Client: The target is the NACHT C-terminal Alpha/Beta domain-containing protein from Microcoleaceae.

Target sequence: MGFRSYPDFYRAWHGLTETSPLIQTLNLAQLPQILQAQLIETNLHQTLQLLCIDGSKFDNRDNPAADIYLQLVKKHHCPKSTEGTPRTLTELKIYWQLLDWEKHPILIFYEEAKPQGFSQTFLDSLTRFEATICVITHSPHPTIPTFSPQDPHLIQTIMTWLQRTILET

Starting minibinder: SLLAQILTLRAEGLDVIDDYHDNHLHLGLETEEGERRFSEFSATMMDYMARIRDLIARLEAELANQ

The two are predicted to dock like this:
Amino acid sequence: MGFRSYPDFYRAWHGLTETSPLIQTLNLAQLPQILQAQLIETNLHQTLQLLCIDGSKFDNRDNPAADIYLQLVKKHHCPKSTEGTPRTLTELKIYWQLLDWEKHPILIFYEEAKPQGFSQTFLDSLTRFEATICVITHSPHPTIPTFSPQDPHLIQTIMTWLQRTILET
Amino acid sequence: SLLAQILTLRAEGLDVIDDYHDNHLHLGLETEEGERRFSEFSATMMDYMARIRDLIARLEAELANQ
Repeated sequence: MGFRSYPDFYRAWHGLTETSPLIQTLNLAQLPQILQAQLIETNLHQTLQLLCIDGSKFDNRDNPAADIYLQLVKKHHCPKSTEGTPRTLTELKIYWQLLDWEKHPILIFYEEAKPQGFSQTFLDSLTRFEATICVITHSPHPTIPTFSPQDPHLIQTIMTWLQRTILET
Repeated sequence: SLLAQILTLRAEGLDVIDDYHDNHLHLGLETEEGERRFSEFSATMMDYMARIRDLIARLEAELANQ
């Protein structure tokens, strides 16, 4: 039989594998799973759709349009573009604007592996997206919400931000 | 080593979690397929967790004997 729900499972998994001093490391590798479990636990999954995008292996750090697109299609089940793979962030923005959403989409950029940070050029480009966005990075940005990957309360910080975002829309 | 075995099982478990999260979680539990996929996932992860728990206990016992 096993677990009754995904949040119950993930709580047990996290307790076993992430709190032991012998195993302690890679919390950001699990960020999407942790956040999704929290959404289900709080019923926010009925109104929000998390689109966590891993930036740790972007080929072009200033223009990762193709990498973002591929994650949207392959990991987040977004439809393939009728115009082909976006090659620029401007083309990605157009693709994004044409998507239909049943829930409020939330873009969360993080680095699954060894964090190197996101380029300022890329972060500046995100300000022109008509989307709800946050970025997990050490470097603050004047307009894009950023949260430190080293924040010991990172999950709660993101969840508080999500709840605030719902109230403001 | 015991630690190496623990880390290998954790990595394998993470791959299973990623697959479920990406491909099946959106099905929910209110459909027959969603329930089936979660039941299979849950059983698989119970096995990984039991094996990891056993290895952690054995590693802790080895360290206590040093």

Consultant: Every complex here is a computed model, so structures and binding outcomes alike are predictions rather than measurements.

Client: What does H21V do in the binder's first helix?

Consultant: It is expected to leave affinity about the same. Histidine lies against target Q33, whereas the smaller, nonpolar valine meets the ring of target Y6. That looks like an even trade, and the starting design remains the incumbent, the best so far.

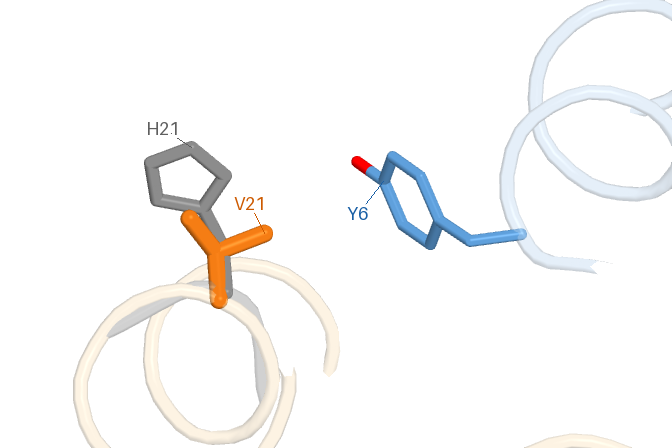
H21V beside target Y6, with the old binder overlaid on the new pose, the old side chain gray, the new one orange and target residues blue. Throughout, dashed lines are the polar contacts of just the one model drawn; a bond that most other predictions lack is treated as absent in the text.

Client: What if L7Q accompanies H21V?

Consultant: Again, no real change in affinity is expected. Valine makes the same switch from target Q33 to Y6. Binder L7 only grazes target I23, so probably little is lost when glutamine finds no lasting partner. Neither mutation is kept.

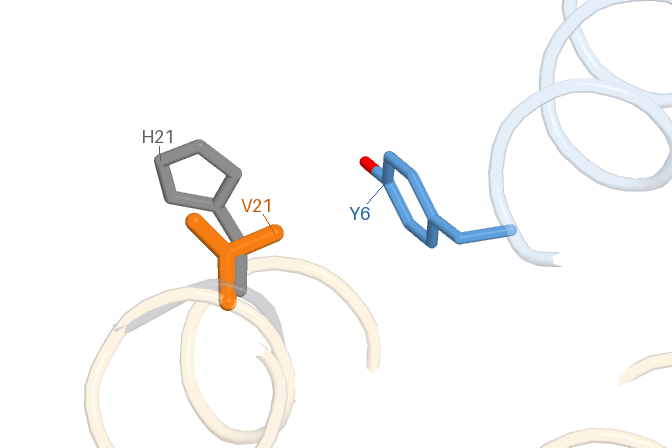
H21V near target Y6, with the old binder overlaid on the new pose.

Client: How about A11D, G13A and H21V together?

Consultant: This mutant is expected to enhance affinity greatly and becomes the incumbent. Binder G13 hardly reaches target W13, but alanine rests against it, adding a methyl group that also generally favors a helix. The binder shifts: V21 meets target Y6, Q30 and Q33, while binder L3, I6 and R10 engage target L22, and R10 gives up its salt bridge to target E18. Position 11 has no stable contact either way. Since H21V alone is neutral, improved packing at position 13 is a plausible contributor, but it isn't isolated.

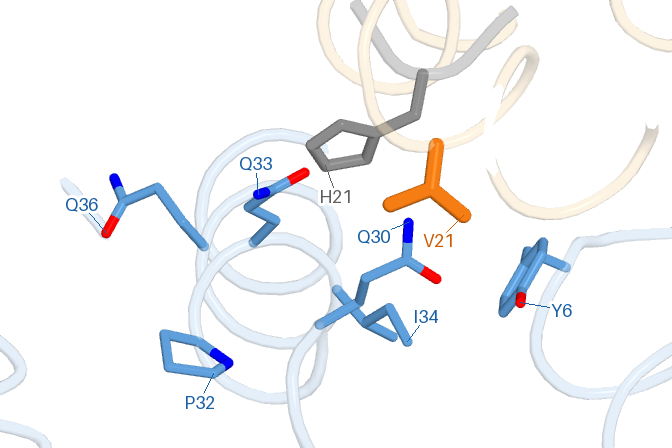
H21V among target Y6, Q30, P32, Q33, I34 and Q36.

Client: From there, what about restoring histidine with V21H and adding T44I?

Consultant: The pair is expected to reduce affinity sharply, so the incumbent stays. Histidine hydrogen-bonds to the backbone of target P32 but abandons target Y6 and Q30, and binder I6 and R10 let go of target L22. Position 44, in the second helix, has no steady partner before or after, making histidine the likelier cause.

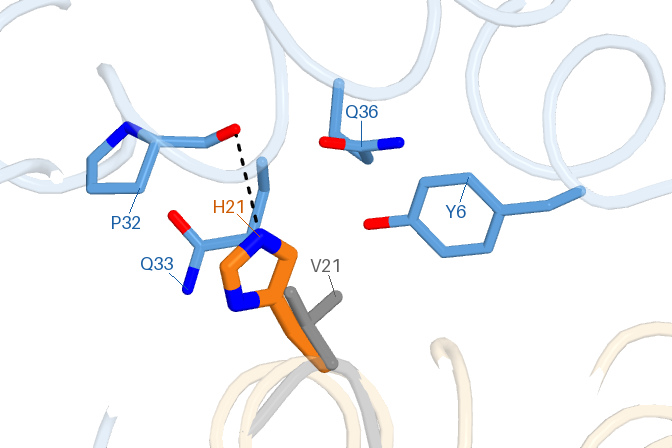
V21H with target Y6, P32, Q33 and Q36, the old binder overlaid on the new pose.

Client: And D18S in the first helix?

Consultant: It is expected to enhance affinity and is carried forward. Aspartate merely brushes target Q30, whereas serine hydrogen-bonds to it, including through backbone. Binder D22 also gains a hydrogen bond to target Q33, and V21 reaches target I34. A small, neutral hydroxyl seems to fit here better than a carboxylate.

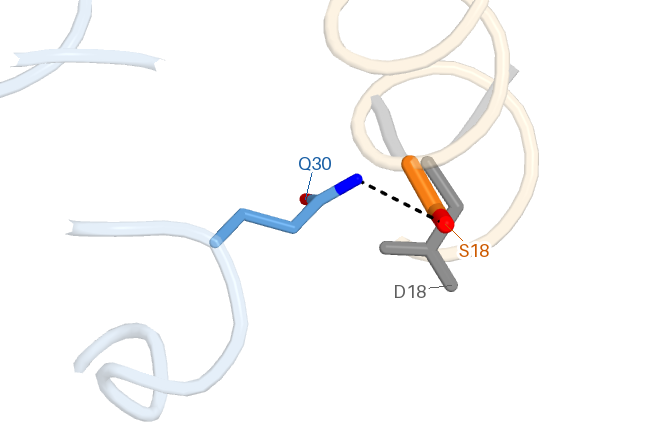
D18S beside target Q30.

Client: What happens with L29M and I52A?

Consultant: They are expected to reduce affinity greatly and are dropped. In the incumbent, loop residue L29 touches target S5 and makes a backbone hydrogen bond with target E41, while I52 in the second helix sits against target L16 and I23. The mutant has no reliable modelled placement. Alanine may leave a hydrophobic gap, but the two effects can't be separated.

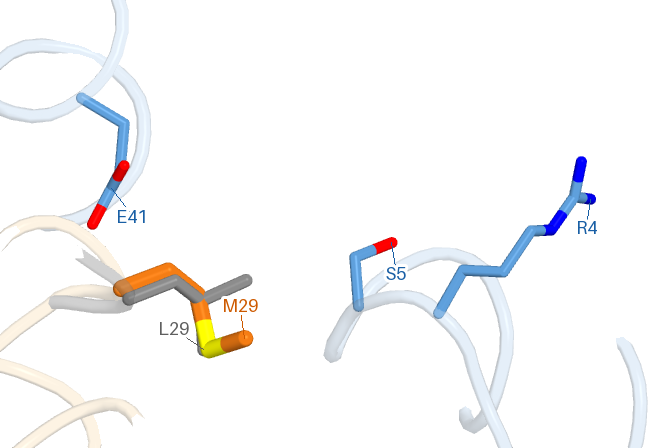
L29M near target R4, S5 and E41, with the mutant overlaid on the earlier pose.

Client: What about I56K, farther along the second helix?

Consultant: This mutation is expected to reduce affinity substantially and isn't kept. Lysine preserves isoleucine's contact with target S20 and adds a hydrogen bond to it. However, the binder shifts, and its L3, I6 and R10 all lose target L22. A long, charged side chain here apparently costs more elsewhere than it gains locally.

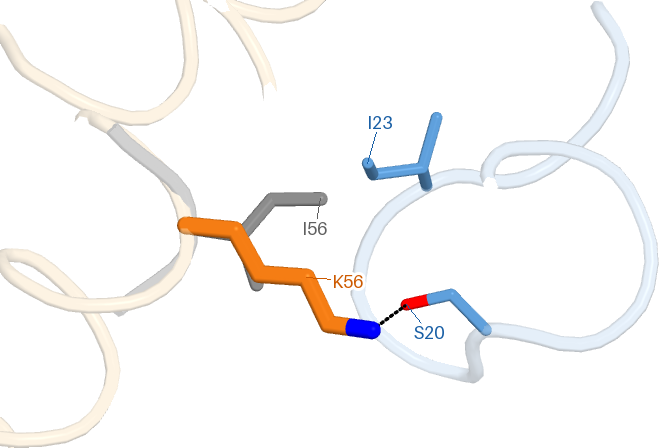
I56K with target S20 and I23, the old binder overlaid on the new pose.

Client: How do R10K, V21I and I56D fare together?

Consultant: They are expected to reduce affinity severely, and the incumbent stands. Its R10 contacts target L22 and I23, its V21 fits among target Y6, Q30, Q33 and I34, and its I56 meets target S20. Crowding at 21 or charge at 56 could hurt, but without a trustworthy pose for the mutant, those remain guesses.

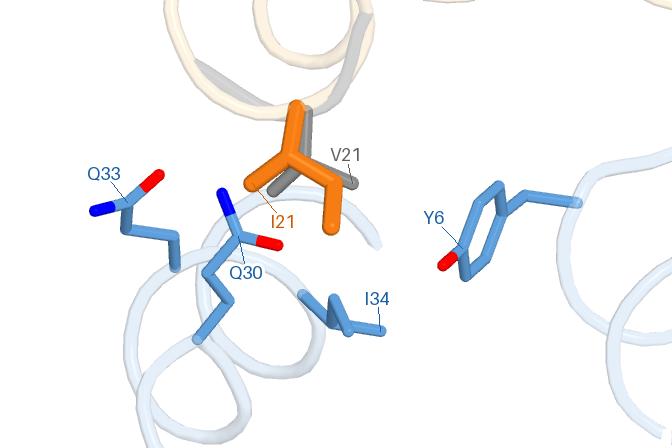
V21I among target Y6, Q30, Q33 and I34, with the mutant overlaid on the earlier pose.

Client: And L3N, R10Y and E60D?

Consultant: This combination is expected to reduce affinity greatly and is set aside. Asparagine still touches target L22, and position 60 loses only a glancing contact with target T19. Tyrosine lies against target W13 and I23 without arginine's hydrogen bond to the L22 backbone. Binder I17 also loses target L26, and V21 loses target Q30, so the damage may be spread along the first helix.

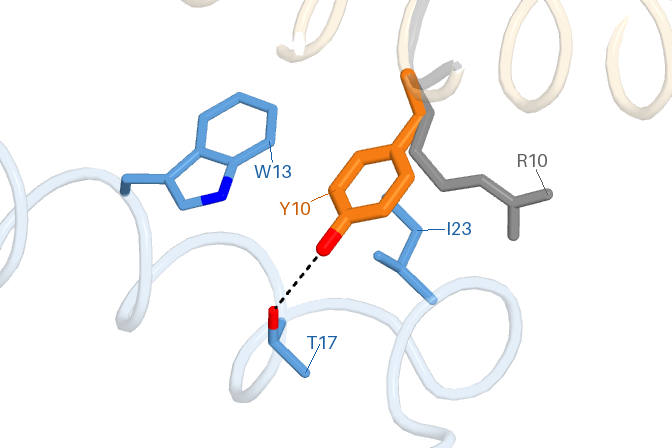
R10Y with target W13, T17 and I23, the old binder overlaid on the new pose.

Client: What does F38W do in the second helix?

Consultant: Predicted affinity is essentially unchanged, so phenylalanine stays. Both rings cover target F3, R4, S5 and Y6. Tryptophan adds a hydrogen bond to the F3 backbone, but binder S42 loses its packing against F3 and binder L29 loses target S5, which may cancel the gain.

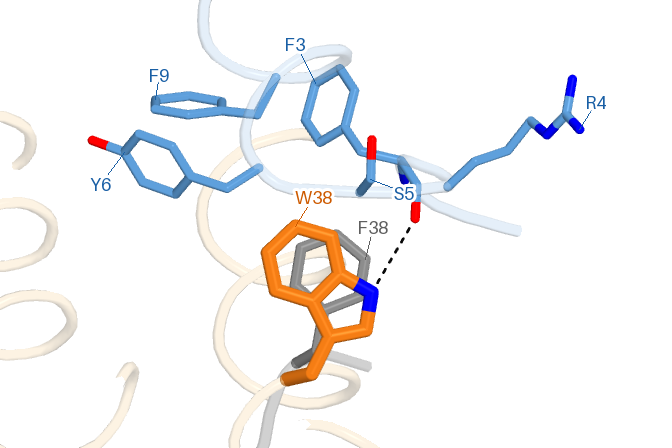
F38W beside target F3, R4, S5, Y6 and F9.

Client: What about L3Y, L25N and L29F?

Consultant: These are expected to reduce affinity steeply, and none is kept. Binder L25, late in the first helix, nestles among target Y6, I34 and A37, whereas polar asparagine only skims target Q36. Phenylalanine loses the loop's contacts with target S5 and E41, and the binder shifts, although tyrosine retains target L22. Lost hydrophobic packing at 25 is a reasonable suspect, though not isolated here.

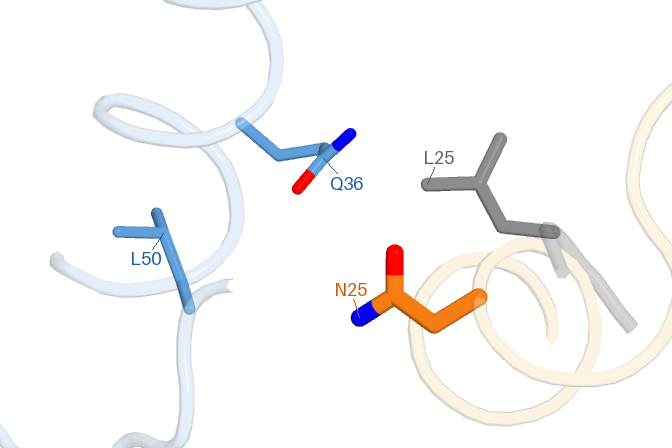
L25N with target Q36 and L50, the old binder overlaid on the new pose.

Client: And V21H paired with S42L?

Consultant: The mutant is expected to reduce affinity greatly, leaving the incumbent in place. Histidine again turns to target P32 and Q36, forfeiting Y6, Q30 and I34. Leucine reaches target F9 but loses serine's hydrogen bond to the target F3 backbone, and the shifted binder releases target L22. Both mutants that restore histidine fare poorly, suggesting valine suits this pose, though each carries another mutation.

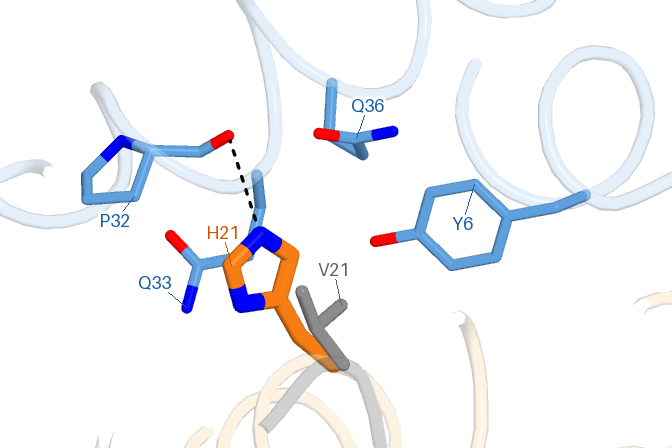
V21H near target Y6, P32, Q33 and Q36, the old binder overlaid on the new pose.

Client: How does D22N compare?

Consultant: It is expected to reduce affinity, so aspartate stays. Binder D22, in the first helix, hydrogen-bonds to target Q30 and Q33, while asparagine keeps only Q30. A carboxylate accepts hydrogen bonds through both oxygens, which probably serves these neighboring glutamines better.

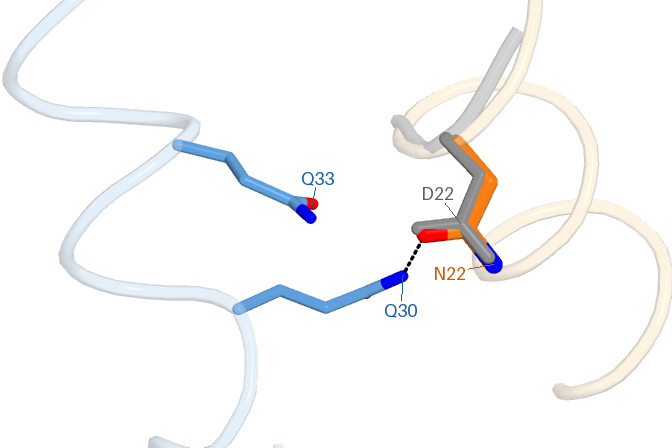
D22N beside target Q30 and Q33.

Client: What about L25E on its own?

Consultant: That is expected to reduce affinity sharply and is rejected. Leucine's contacts with target Y6, I34 and A37 vanish, and glutamate finds no stable replacement. The binder also shifts and loses target L22. Together with the L25N mutant, this suggests the patch needs a nonpolar partner.

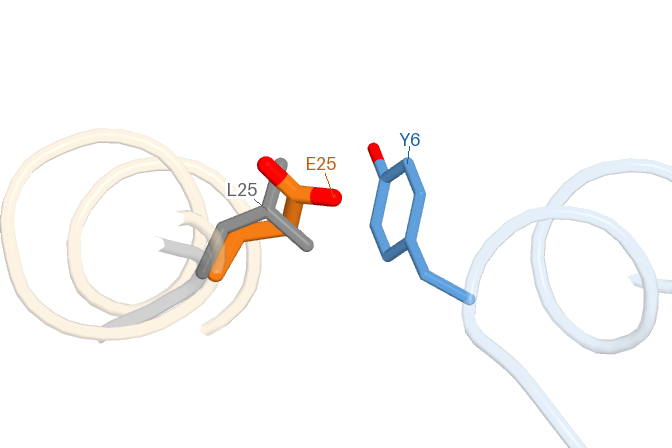
L25E near target Y6, with the old binder overlaid on the new pose.

Client: And I17F, in the middle of the first helix?

Consultant: It is expected to reduce affinity by a wide margin, so isoleucine remains. I17 fits against target F9, W13 and L26. Phenylalanine keeps F9 and L26 but exchanges W13 for target Y6 and Q30. Meanwhile, binder V21 loses target Y6 and Q33, and binder S18 loses its backbone hydrogen bond with Q30. The larger ring seems to displace its neighbors.

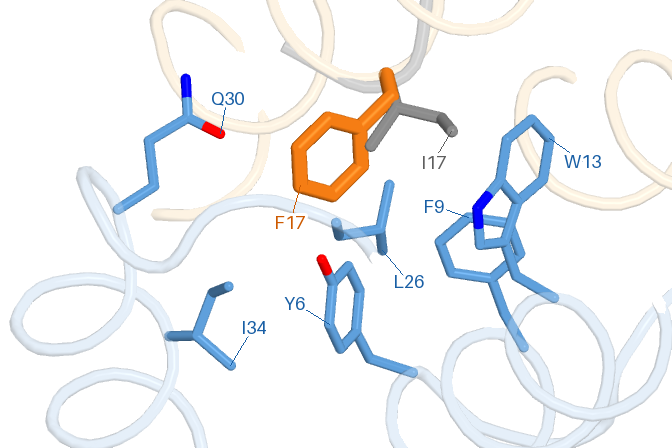
I17F among target Y6, F9, W13, L26, Q30 and I34.

Client: What comes of R10F, M49V and I52W?

Consultant: They are expected to reduce affinity greatly and aren't retained. No dependable pose emerges, so only the old contacts offer clues. Binder M49 spans target F3, F9, A12, W13 and L16, a reach that valine probably lacks. Tryptophan may crowd target L16 and I23, and phenylalanine's side chain cannot make arginine's hydrogen bond. Any of these could contribute.

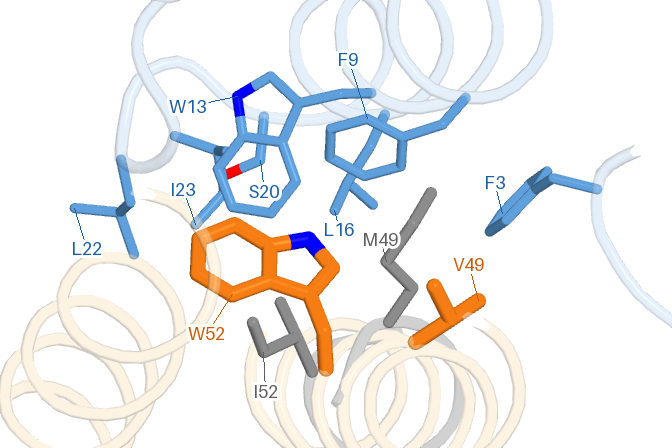
M49V and I52W with target F3, F9, W13, L16, S20, L22 and I23, the mutant overlaid on the earlier pose.

Client: How about L3Q with E35R?

Consultant: This pair is expected to enhance affinity, giving a new incumbent. Glutamine touches target L22 as leucine does, and position 35 in the second helix has no lasting contact either way. Elsewhere, binder L7 gains target L22 and binder R10 gains a hydrogen bond to target Q24. Those additions may help, but the contacts don't reveal which mutation is responsible.

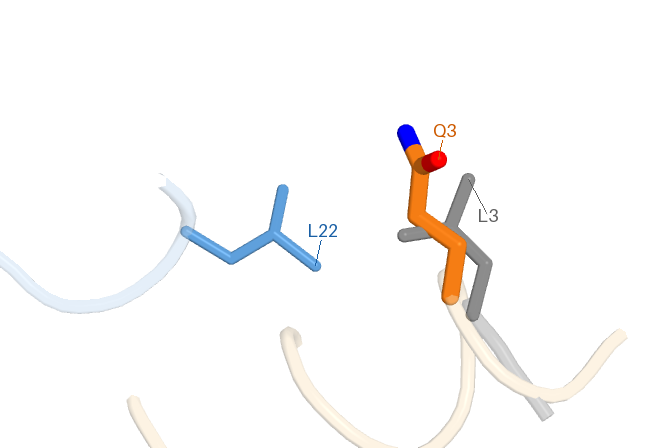
L3Q beside target L22.

Client: And R10K with D54S?

Consultant: Affinity is expected to hold about level, so the incumbent stays. Lysine gives up the hydrogen bonds to target L22 and Q24, keeps target I23 and gains target W13. Position 54 has no steady partner in either design. Arginine's bonds thus appear dispensable here, perhaps because lysine's packing compensates.

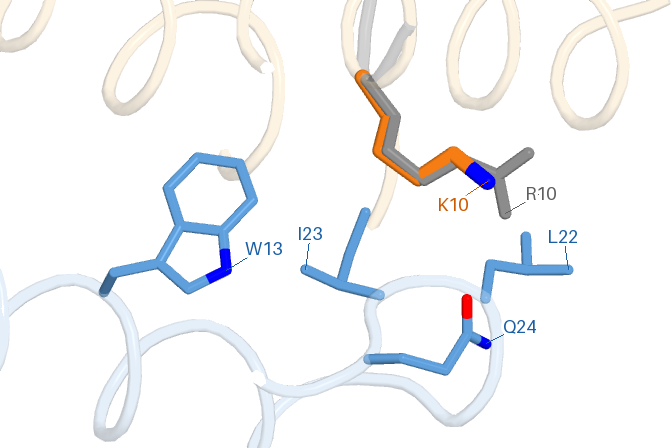
R10K with target W13, L22, I23 and Q24.

Client: Which design is best overall?

Consultant: The incumbent carrying L3Q, A11D, G13A, D18S, H21V and E35R. Together they are expected to enhance affinity greatly over the start, and the interface is modelled with confidence.

Its sequence: SLQAQILTLRDEALDVISDYVDNHLHLGLETEEGRRRFSEFSATMMDYMARIRDLIARLEAELANQ

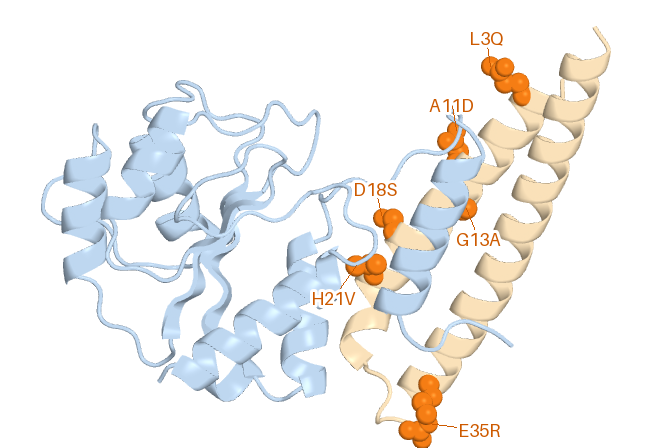
The whole final complex, with the target pale blue, the binder pale orange and side chains that differ from the start as orange spheres.

Client: So what does this target want from a binder?

Consultant: The predictions favor a closely fitted hydrophobic face. On the binder's first helix, that means small alanine at 13 against target W13, isoleucine at 17 against target F9, W13 and L26, and valine at 21 and leucine at 25 against target Y6 and I34. On the second helix, binder F38, F41, M45, M46, M49 and I52 cover target F3, Y6, F9, W13 and L16. Tryptophan is tolerated at 38, while the others in that group are never varied alone.

Beside this face, the predictions favor serine at 18 and aspartate at 22 for target Q30, with the aspartate also bonding to Q33. Binder positions 3, 6, 7 and 10 gather around target L22, where glutamine fits at 3 and either arginine or lysine appears acceptable at 10.

They disfavor phenylalanine at 17, asparagine at 22, glutamate at 25, lysine at 56 and, less certainly, a return to histidine at 21. An added hydrogen bond does not ensure higher predicted affinity, especially when the binder shifts and gives up packing elsewhere.